# Side-chain choices in an antibody against ribosomal protein uL24B

This site on the eukaryotic large ribosomal subunit protein uL24B mixes basic side chains, exposed loop backbone and nonpolar patches. A binder has to cover that surface while compensating the polar groups for the water they lose. All structures and binding effects described here were computed, and none was measured.

Target sequence: MAKQSLDVSSDRRKARKAYFTAPSSERRVLLSAPLSKELRAQYGIKALPIRRDDEVLVVRGSKKGQEGKISSVYRLKFAVQVDKVTKEKVNGASVPINLHPSKLVITKLHLDKDRKALIQRKGGKLE

Starting antibody Fv: VH: QVQLVQSGAEVKKPGASVKVSCKASGYTFTDSDINWVRQAPGQGLEWMGDIYPGSGVPQYDKKFQGRVTMTRDTSISTAYMELSRLRSDDTAVYYCARAEDDDDSPPGIDVWGQGTTVTVSS VL: DIQMTQSPSFLSASVGDRVTITCRASQGVIYTLAWYQQKPEKAPKRLIYAASRLDSGVPSRFSGSGSGTEFTLTISSLQPEDFATYYCQQYFYVEWTFGQGTKLEIK

Predicted structure:
Amino acid sequence: MAKQSLDVSSDRRKARKAYFTAPSSERRVLLSAPLSKELRAQYGIKALPIRRDDEVLVVRGSKKGQEGKISSVYRLKFAVQVDKVTKEKVNGASVPINLHPSKLVITKLHLDKDRKALIQRKGGKLE
Amino acid sequence: QVQLVQSGAEVKKPGASVKVSCKASGYTFTDSDINWVRQAPGQGLEWMGDIYPGSGVPQYDKKFQGRVTMTRDTSISTAYMELSRLRSDDTAVYYCARAEDDDDSPPGIDVWGQGTTVTVSS
Amino acid sequence: DIQMTQSPSFLSASVGDRVTITCRASQGVIYTLAWYQQKPEKAPKRLIYAASRLDSGVPSRFSGSGSGTEFTLTISSLQPEDFATYYCQQYFYVEWTFGQGTKLEIK
């Protein structure tokens, strides 16, 4: 395996950090993921801001096919972490990876009062 | 240097199948999704589906479900797209394309193959 | 499915002109939108990702803006090598879709 170019990797990281200059309220919307086809039919909406305890499927990239619950949502990094979706550090410890929400599909919603209100505001239906 | 090199042009009759190959080099083939996108003459781009070569798991756009099969052979770093029951409106240039594989970046196409022209005529 | 509609479909312009191409999504795609340039008999080349970020090696005369459903690609001073077809693409939903394209021709 050829060694990855430092220039290519560094440029990507710098570019990702720089492009998130939107106000914090807009950043919340930017952390949305699409719903599964089943959830879209059930709730009548296509996407929601990701939140902790939603269950997701990774649908793109090296972790494609892995499932888990959202454990952390990082608005400043524009990333989320999913239980059981990890990488191994040099010392053998398992650490969560940051995932972009567009690599995820929400497969089960964590519902509470606020979440139900959001679904209704977006024109959705509750069971 | 990252490259995707596709098989040569094909001429097919309606009802036949075509299998286009896409050989990857310059990166770890199993780490990135391979997408298939086609373009009919004088038309725009149409996404057909993708495959993750690490697992071999594909996903297809509904327009092609039941007619398209995407596979790979990791021993030769090659992805394949097979389209069956060809019709004249399947005449197009077929591209393979690598998606960006950084975990925390938006998944987008960053490298395209040169394209394979498939002509379906009676 | 998410429909991406570009405007205009054809554009005639001279070297040095400022050119603006718009892309409308039938549903919100947040900022997960890319712009591609395609020259005749060539594969597309990515110019812009995440609505507004230039890809590596793309000249600064290209810029992108917009969010949600409305997006714009701007070329501030058109060069001879910029005559091509331009496509927007959403990559928020699993089913990726492209705009129908904007052909930019020399006047």

Numbering is sequential along each chain and follows no antibody scheme. Antibody residues are marked heavy or light, and residues without either mark belong to the target. Each trial was compared with the reference, the best design up to that point.

## Trial 1. Heavy D33Y, heavy E100Q

The calculation strongly disfavored heavy D33Y with heavy E100Q. Heavy Asp33 had formed a salt bridge with Lys64 and a hydrogen bond to the Gly61 backbone, whereas heavy Glu100 only grazed Lys103. The variant could not be placed reliably. Losing the aspartate seems the likelier cause, though the changes were not separated.

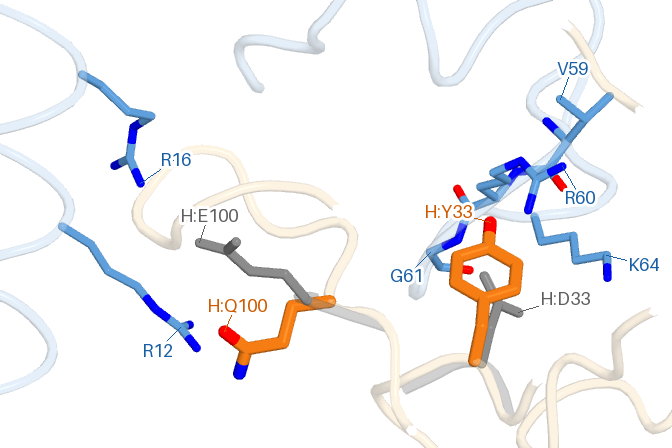
Heavy D33Y and E100Q are overlaid on the reference pose, with old side chains gray, new ones orange and target residues, including Gly61 and Lys64, blue. Only one of the repeated predictions is pictured each time, with dashes for its possible hydrogen bonds; the text goes by what most predictions agree on, which may be fewer bonds.

## Trial 2. Heavy Q59W

Heavy Q59W was expected to give a weaker binder. The glutamine had hydrogen-bonded to the backbone of Val59, and no dependable complex emerged with tryptophan. The bulky indole probably could not reproduce that bond in the available space.

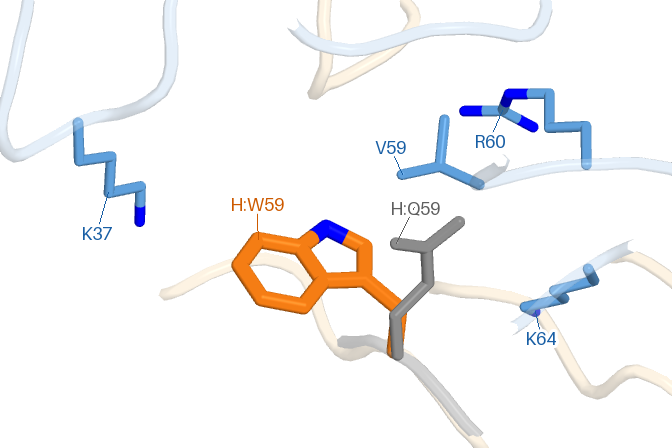
Heavy Q59W is overlaid on the reference pose near target Val59, Arg60 and Lys64.

## Trial 3. Heavy P58A, light Y93F

The predicted effect of heavy P58A with light Y93F was positive, and both were carried forward. Light Phe93 kept the tyrosine's contacts with Pro34 and Lys46 and added Arg40 and Ala47, perhaps settling closer without the hydroxyl. Heavy position 58 made no lasting contact in either form, though an indirect contribution remained possible. Elsewhere, heavy Val57 met Lys64 and light Val94 met Val59, while heavy Asp103 lost its backbone bond to Lys103.

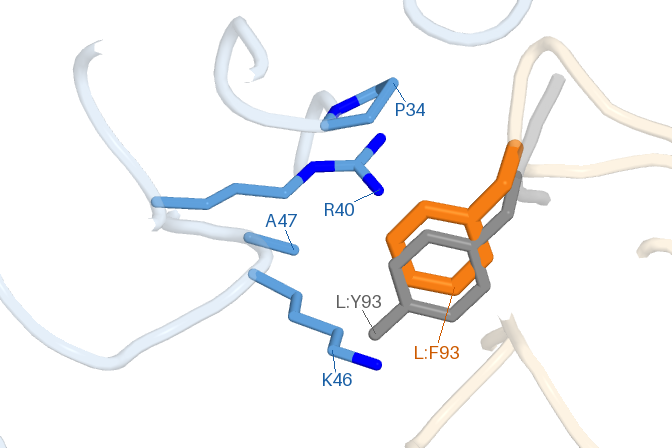
Light Y93F is shown with target Pro34, Arg40, Lys46 and Ala47.

## Trial 4. Heavy D50W, heavy P106N

With heavy D50W and heavy P106N, the antibody was far less likely to bind, by the model. Heavy Asp50 had paired with Arg60 and Lys64, and heavy Pro106 had rested against His100. The new arrangement was uncertain, but putting a large neutral ring in place of that carboxylate plausibly did most of the harm.

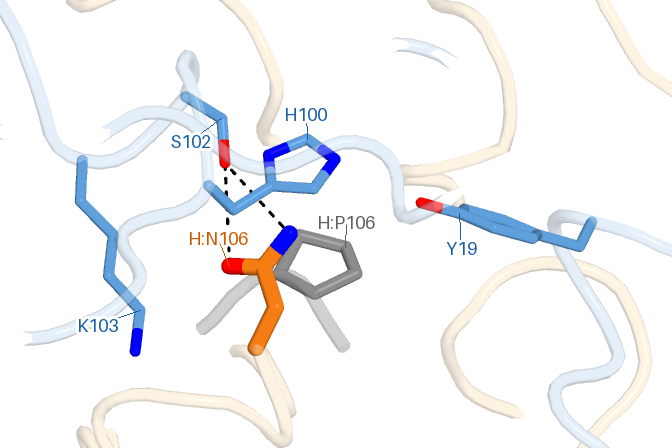
Heavy P106N appears beside target Tyr19, His100, Ser102 and Lys103.

## Trial 5. Heavy S55N, heavy P106D

Heavy S55N and heavy P106D were favored by the calculation and entered the reference. Heavy Asn55 hydrogen-bonded to the Lys64 backbone, where the shorter serine had made no regular contact. Heavy Asp106 replaced the proline's packing against His100 with a hydrogen bond. Either polar gain may have helped. Heavy Tyr52 and heavy Gln59 also gained packing against Lys64, and the heavy Ser105 backbone bonded to Lys103, while light Tyr31 lost a bond to His100 and light Phe93 left Ala47.

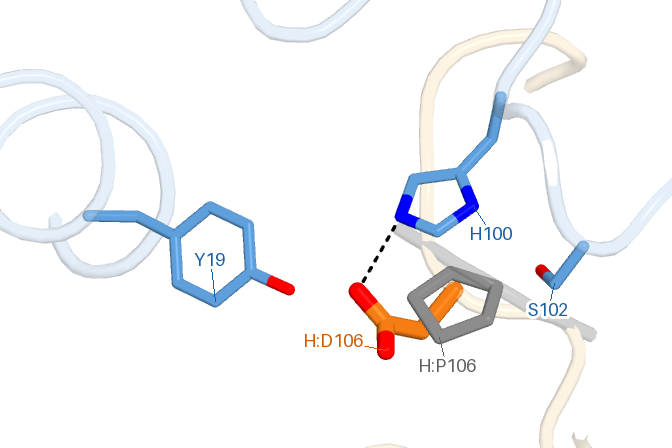
Heavy P106D is shown with target Tyr19, His100 and Ser102.

## Trial 6. Light Y31R, light F92P

Light Y31R with light F92P had a strongly negative predicted effect. Light Tyr31 had touched Leu30, and light Phe92 had covered Ser32, Ala33, Pro34 and Ala47. No reliable binding mode remained. Proline removes the aromatic face and restricts the backbone, while arginine adds positive charge near a basic protein, so either could have hurt.

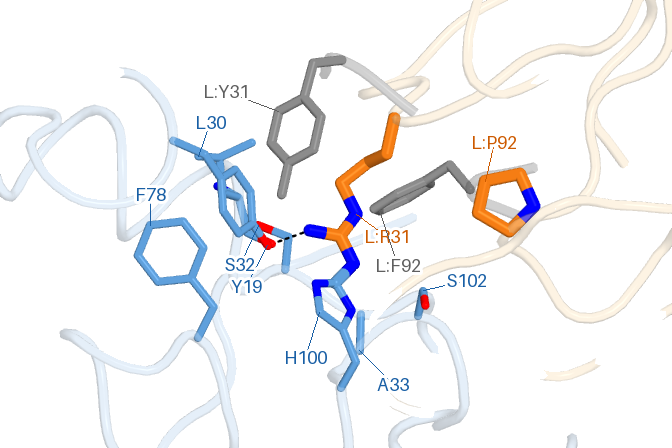
Light Y31R and F92P appear with target Tyr19, Leu30, Ser32 and Ala33.

## Trial 7. Heavy Y52F, heavy D104T

A weaker binder was expected from heavy Y52F with heavy D104T. Heavy Phe52 still lay against Gly61, Ser62 and Lys64, and heavy Thr104 still met Asn98, so the direct contacts explained little. The cost may have been indirect: heavy Asp103 lost Ile97, heavy Ser105 lost its bond to Lys103, and light Tyr49 lost Ala15.

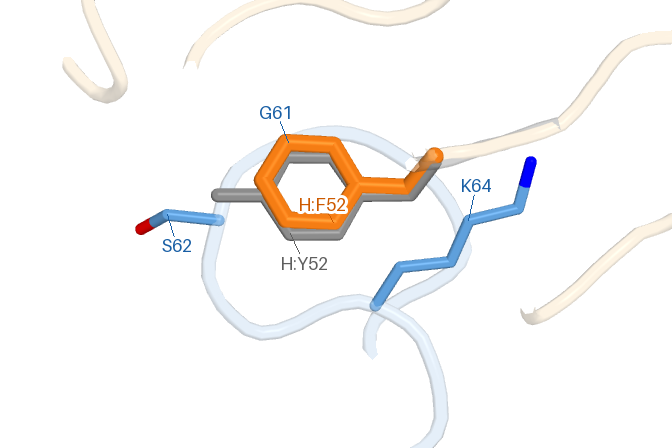
Heavy Y52F is drawn against target Gly61, Ser62 and Lys64.

## Trial 8. Heavy D103E, light F93N

Heavy D103E and light F93N made binding much less likely, by the model. Heavy Asp103 had hydrogen-bonded to Ser62 and, through its backbone, to His100, while lying against Ile97 and Leu99. Light Phe93 had contacted Pro34, Arg40 and Lys46. The variant's placement was unresolved. Glutamate may be too long for the first site despite its matching charge, and asparagine too small and polar for the second.

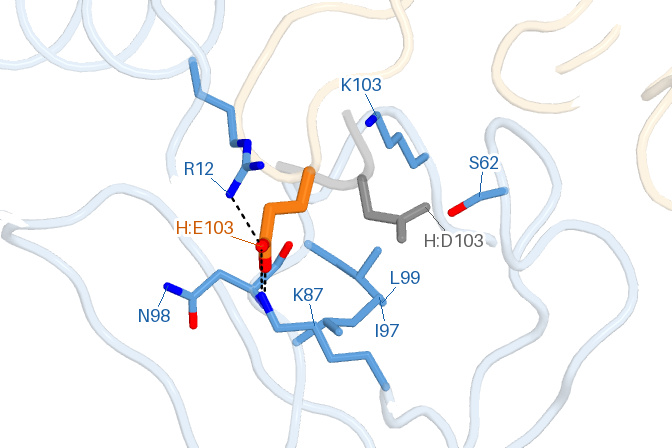
Heavy D103E is shown among target Ser62, Ile97, Asn98 and Leu99.

## Trial 9. Heavy I109Q

Heavy I109Q was strongly disfavored by the calculation. The isoleucine had no persistent contact with the target, yet the variant gave no trustworthy complex. Interface contacts did not explain this, though a polar residue at the base of CDR-H3 might disturb the loop's support.

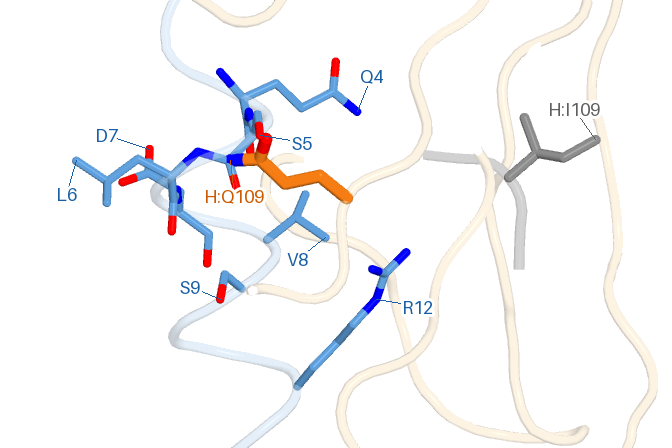
Heavy I109Q is overlaid on the reference pose with target Gln4 through Ser9 and Arg12.

## Trial 10. Heavy S105E, heavy I109Q

Combining heavy S105E with heavy I109Q had a large negative predicted effect. Heavy Ser105 had touched Arg16 and bonded through its backbone to Lys103, and the variant found no clear orientation. Since heavy I109Q alone had been very costly, little could be inferred about the glutamate.

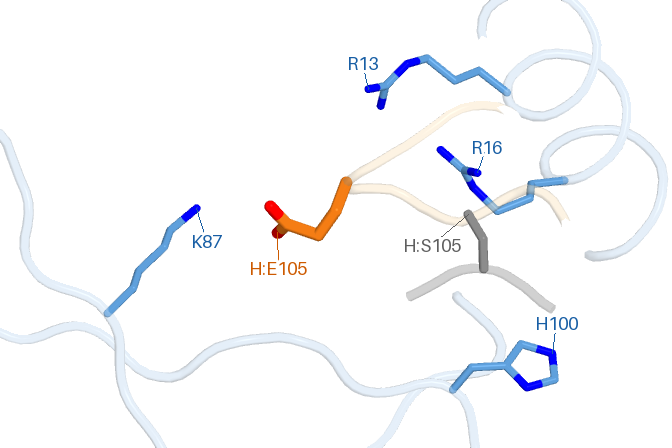
Heavy S105E is overlaid on the reference pose near target Arg13, Arg16, Lys87 and His100.

## Trial 11. Light I30L, light F92I

Light I30L with light F92I was expected to yield a much weaker binder. Light Ile30 had leaned on Leu30, and light Phe92 on the patch around Pro34. Both stayed hydrophobic, yet the complex could not be modelled with confidence. Together with trial 6, this suggested that light position 92 needs a flat ring, although neither trial isolated it.

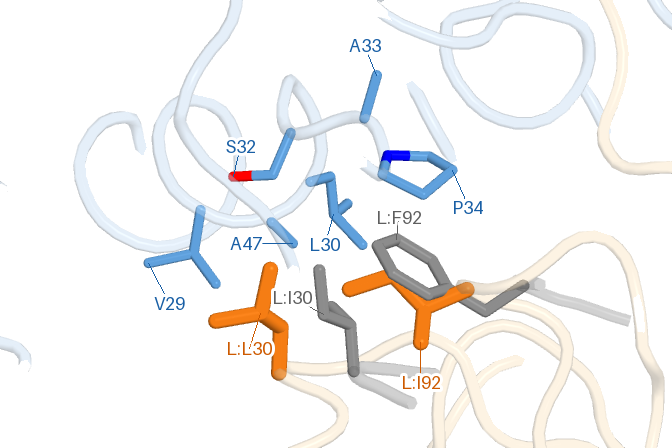
Light I30L and F92I appear with target Leu30, Ser32, Pro34 and Ala47.

## Trial 12. Light T32L

Light T32L made the antibody more likely to bind, by the model, and was kept. Threonine had made no consistent contact, whereas the longer, nonpolar leucine reached His100. Light Tyr31 regained its hydrogen bond to that histidine, light Phe93 returned to Ala47, and light Glu95 formed a salt bridge with Arg40. These gains apparently outweighed losing the bond from heavy Asp106 to His100 and the contact of light Tyr49 with Ala15.

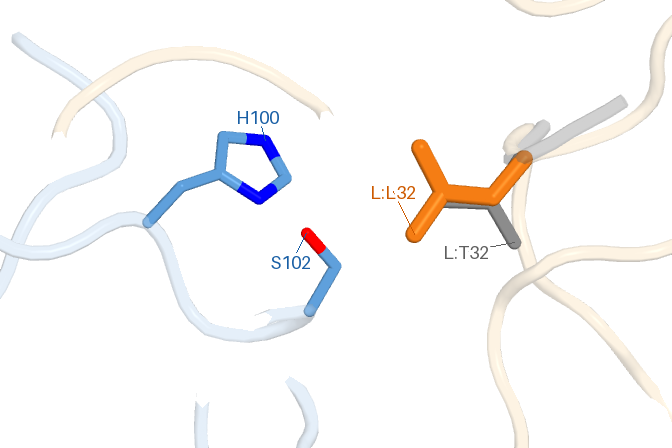
Light T32L is shown beside target His100 and Ser102.

## Trial 13. Heavy Y52W, heavy D103Q

The calculation disfavored heavy Y52W with heavy D103Q. Tryptophan preserved the tyrosine's packing against Gly61, Ser62 and Lys64, but heavy Gln103 lost the aspartate's bonds to Ser62 and His100 and only skimmed the surface. That loss seems the likelier cause. Heavy Asp101 gained a salt bridge with Lys103, while heavy Asp104 left Asn98 and light Tyr31 left Phe78.

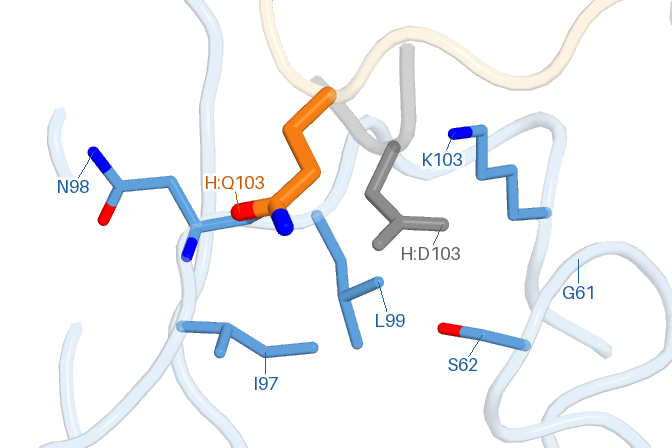
Heavy D103Q appears among target Ser62, Ile97, Asn98 and Lys103.

## Trial 14. Heavy D103I

For heavy D103I alone, the predicted effect was negative. The isoleucine side chain could not hydrogen-bond to Ser62, and despite being hydrophobic it merely brushed Ile97 and Leu99. The backbone bond to His100 and the contact of heavy Asp104 with Asn98 also went, although heavy Glu100 gained a salt bridge with Arg12. A need for both short reach and a carboxylate would fit all the substitutions tried here.

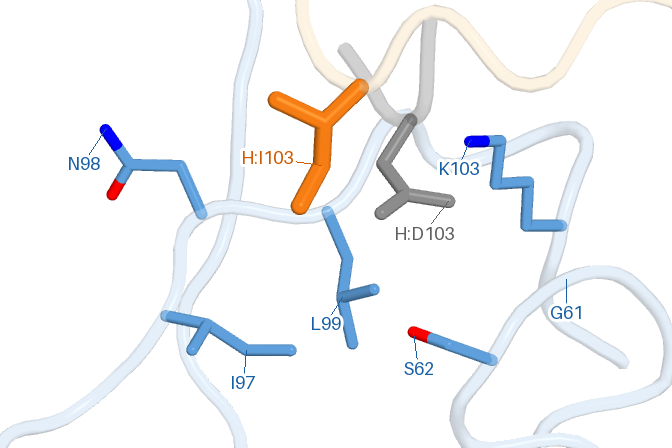
Heavy D103I is drawn with target Ser62, Ile97, Asn98 and Leu99.

## Trial 15. Heavy Y52I, light Y31H

A far weaker binder was expected from heavy Y52I with light Y31H. Heavy Ile52 kept Lys64 but lost Gly61 and Ser62, and the bonds from heavy Asp33 and heavy Asn55 to Lys64 disappeared, suggesting that the ring had organized its neighbors. Light His31 still contacted Tyr19 and Phe78, added Leu30, and hydrogen-bonded to Tyr19 instead of His100. Heavy Lys62 also approached the like-charged Lys37.

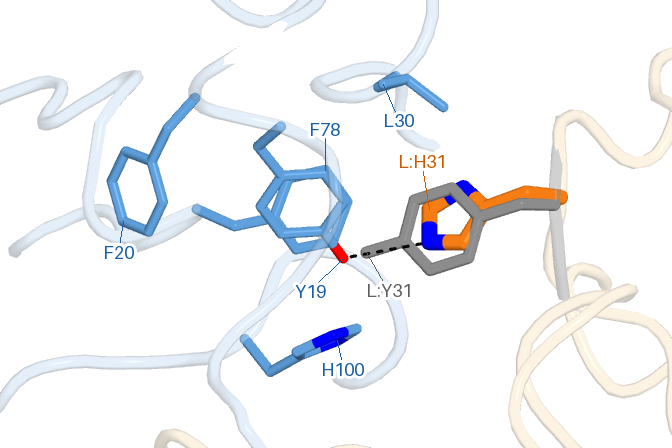
Light Y31H is shown with target Tyr19, Leu30, Phe78 and His100.

## Trial 16. Light Y49V

The predicted effect of light Y49V was roughly neutral, and the reference was retained. Neither side chain at this framework position held a stable contact with the target, which probably explains the tolerance.

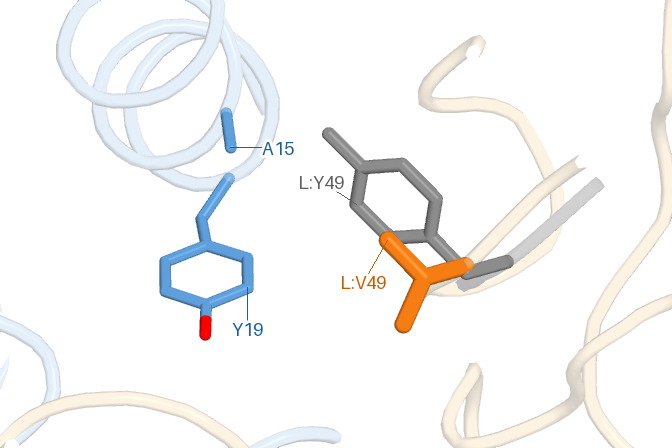
Light Y49V appears near target Ala15 and Tyr19.

## The resulting design

The best design came from trial 12 and carried heavy S55N, P58A and P106D with light T32L and Y93F. It was expected to be a far stronger binder than the start, and its interface was modelled with confidence.

Final sequence: VH: QVQLVQSGAEVKKPGASVKVSCKASGYTFTDSDINWVRQAPGQGLEWMGDIYPGNGVAQYDKKFQGRVTMTRDTSISTAYMELSRLRSDDTAVYYCARAEDDDDSDPGIDVWGQGTTVTVSS VL: DIQMTQSPSFLSASVGDRVTITCRASQGVIYLLAWYQQKPEKAPKRLIYAASRLDSGVPSRFSGSGSGTEFTLTISSLQPEDFATYYCQQYFFVEWTFGQGTKLEIK

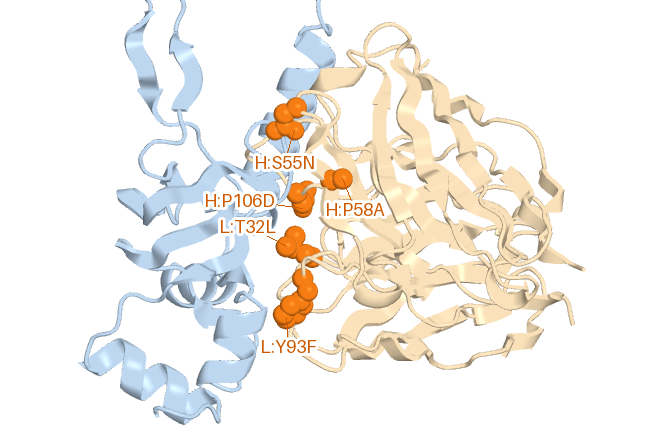
The final complex shows the target in pale blue and the antibody in pale orange, with side chains that differ from the start as orange spheres.

## What this target wants

The predictions favored carboxylates at heavy positions 33 and 50, facing the loop that carries Arg60 and Lys64. Around them, the preferred set was an aromatic ring at heavy 52, with tyrosine in the best design, and amides at heavy 55 and 59 that bonded to target backbone. Heavy 103 was best as aspartate, linking Ser62 with the stretch from Ile97 to His100.

On the light chain, the favored designs had phenylalanines at 92 and 93 around Pro34, with tyrosine at 31 and leucine at 32 beside His100. Several of these preferences rested on paired changes and remain tentative.

The predictions argued against replacing the anchoring acids or heavy Gln59 with bulky rings, lengthening heavy Asp103 or making it nonpolar, exchanging interface aromatics for aliphatic or polar side chains, and putting a polar residue such as glutamine in place of heavy Ile109.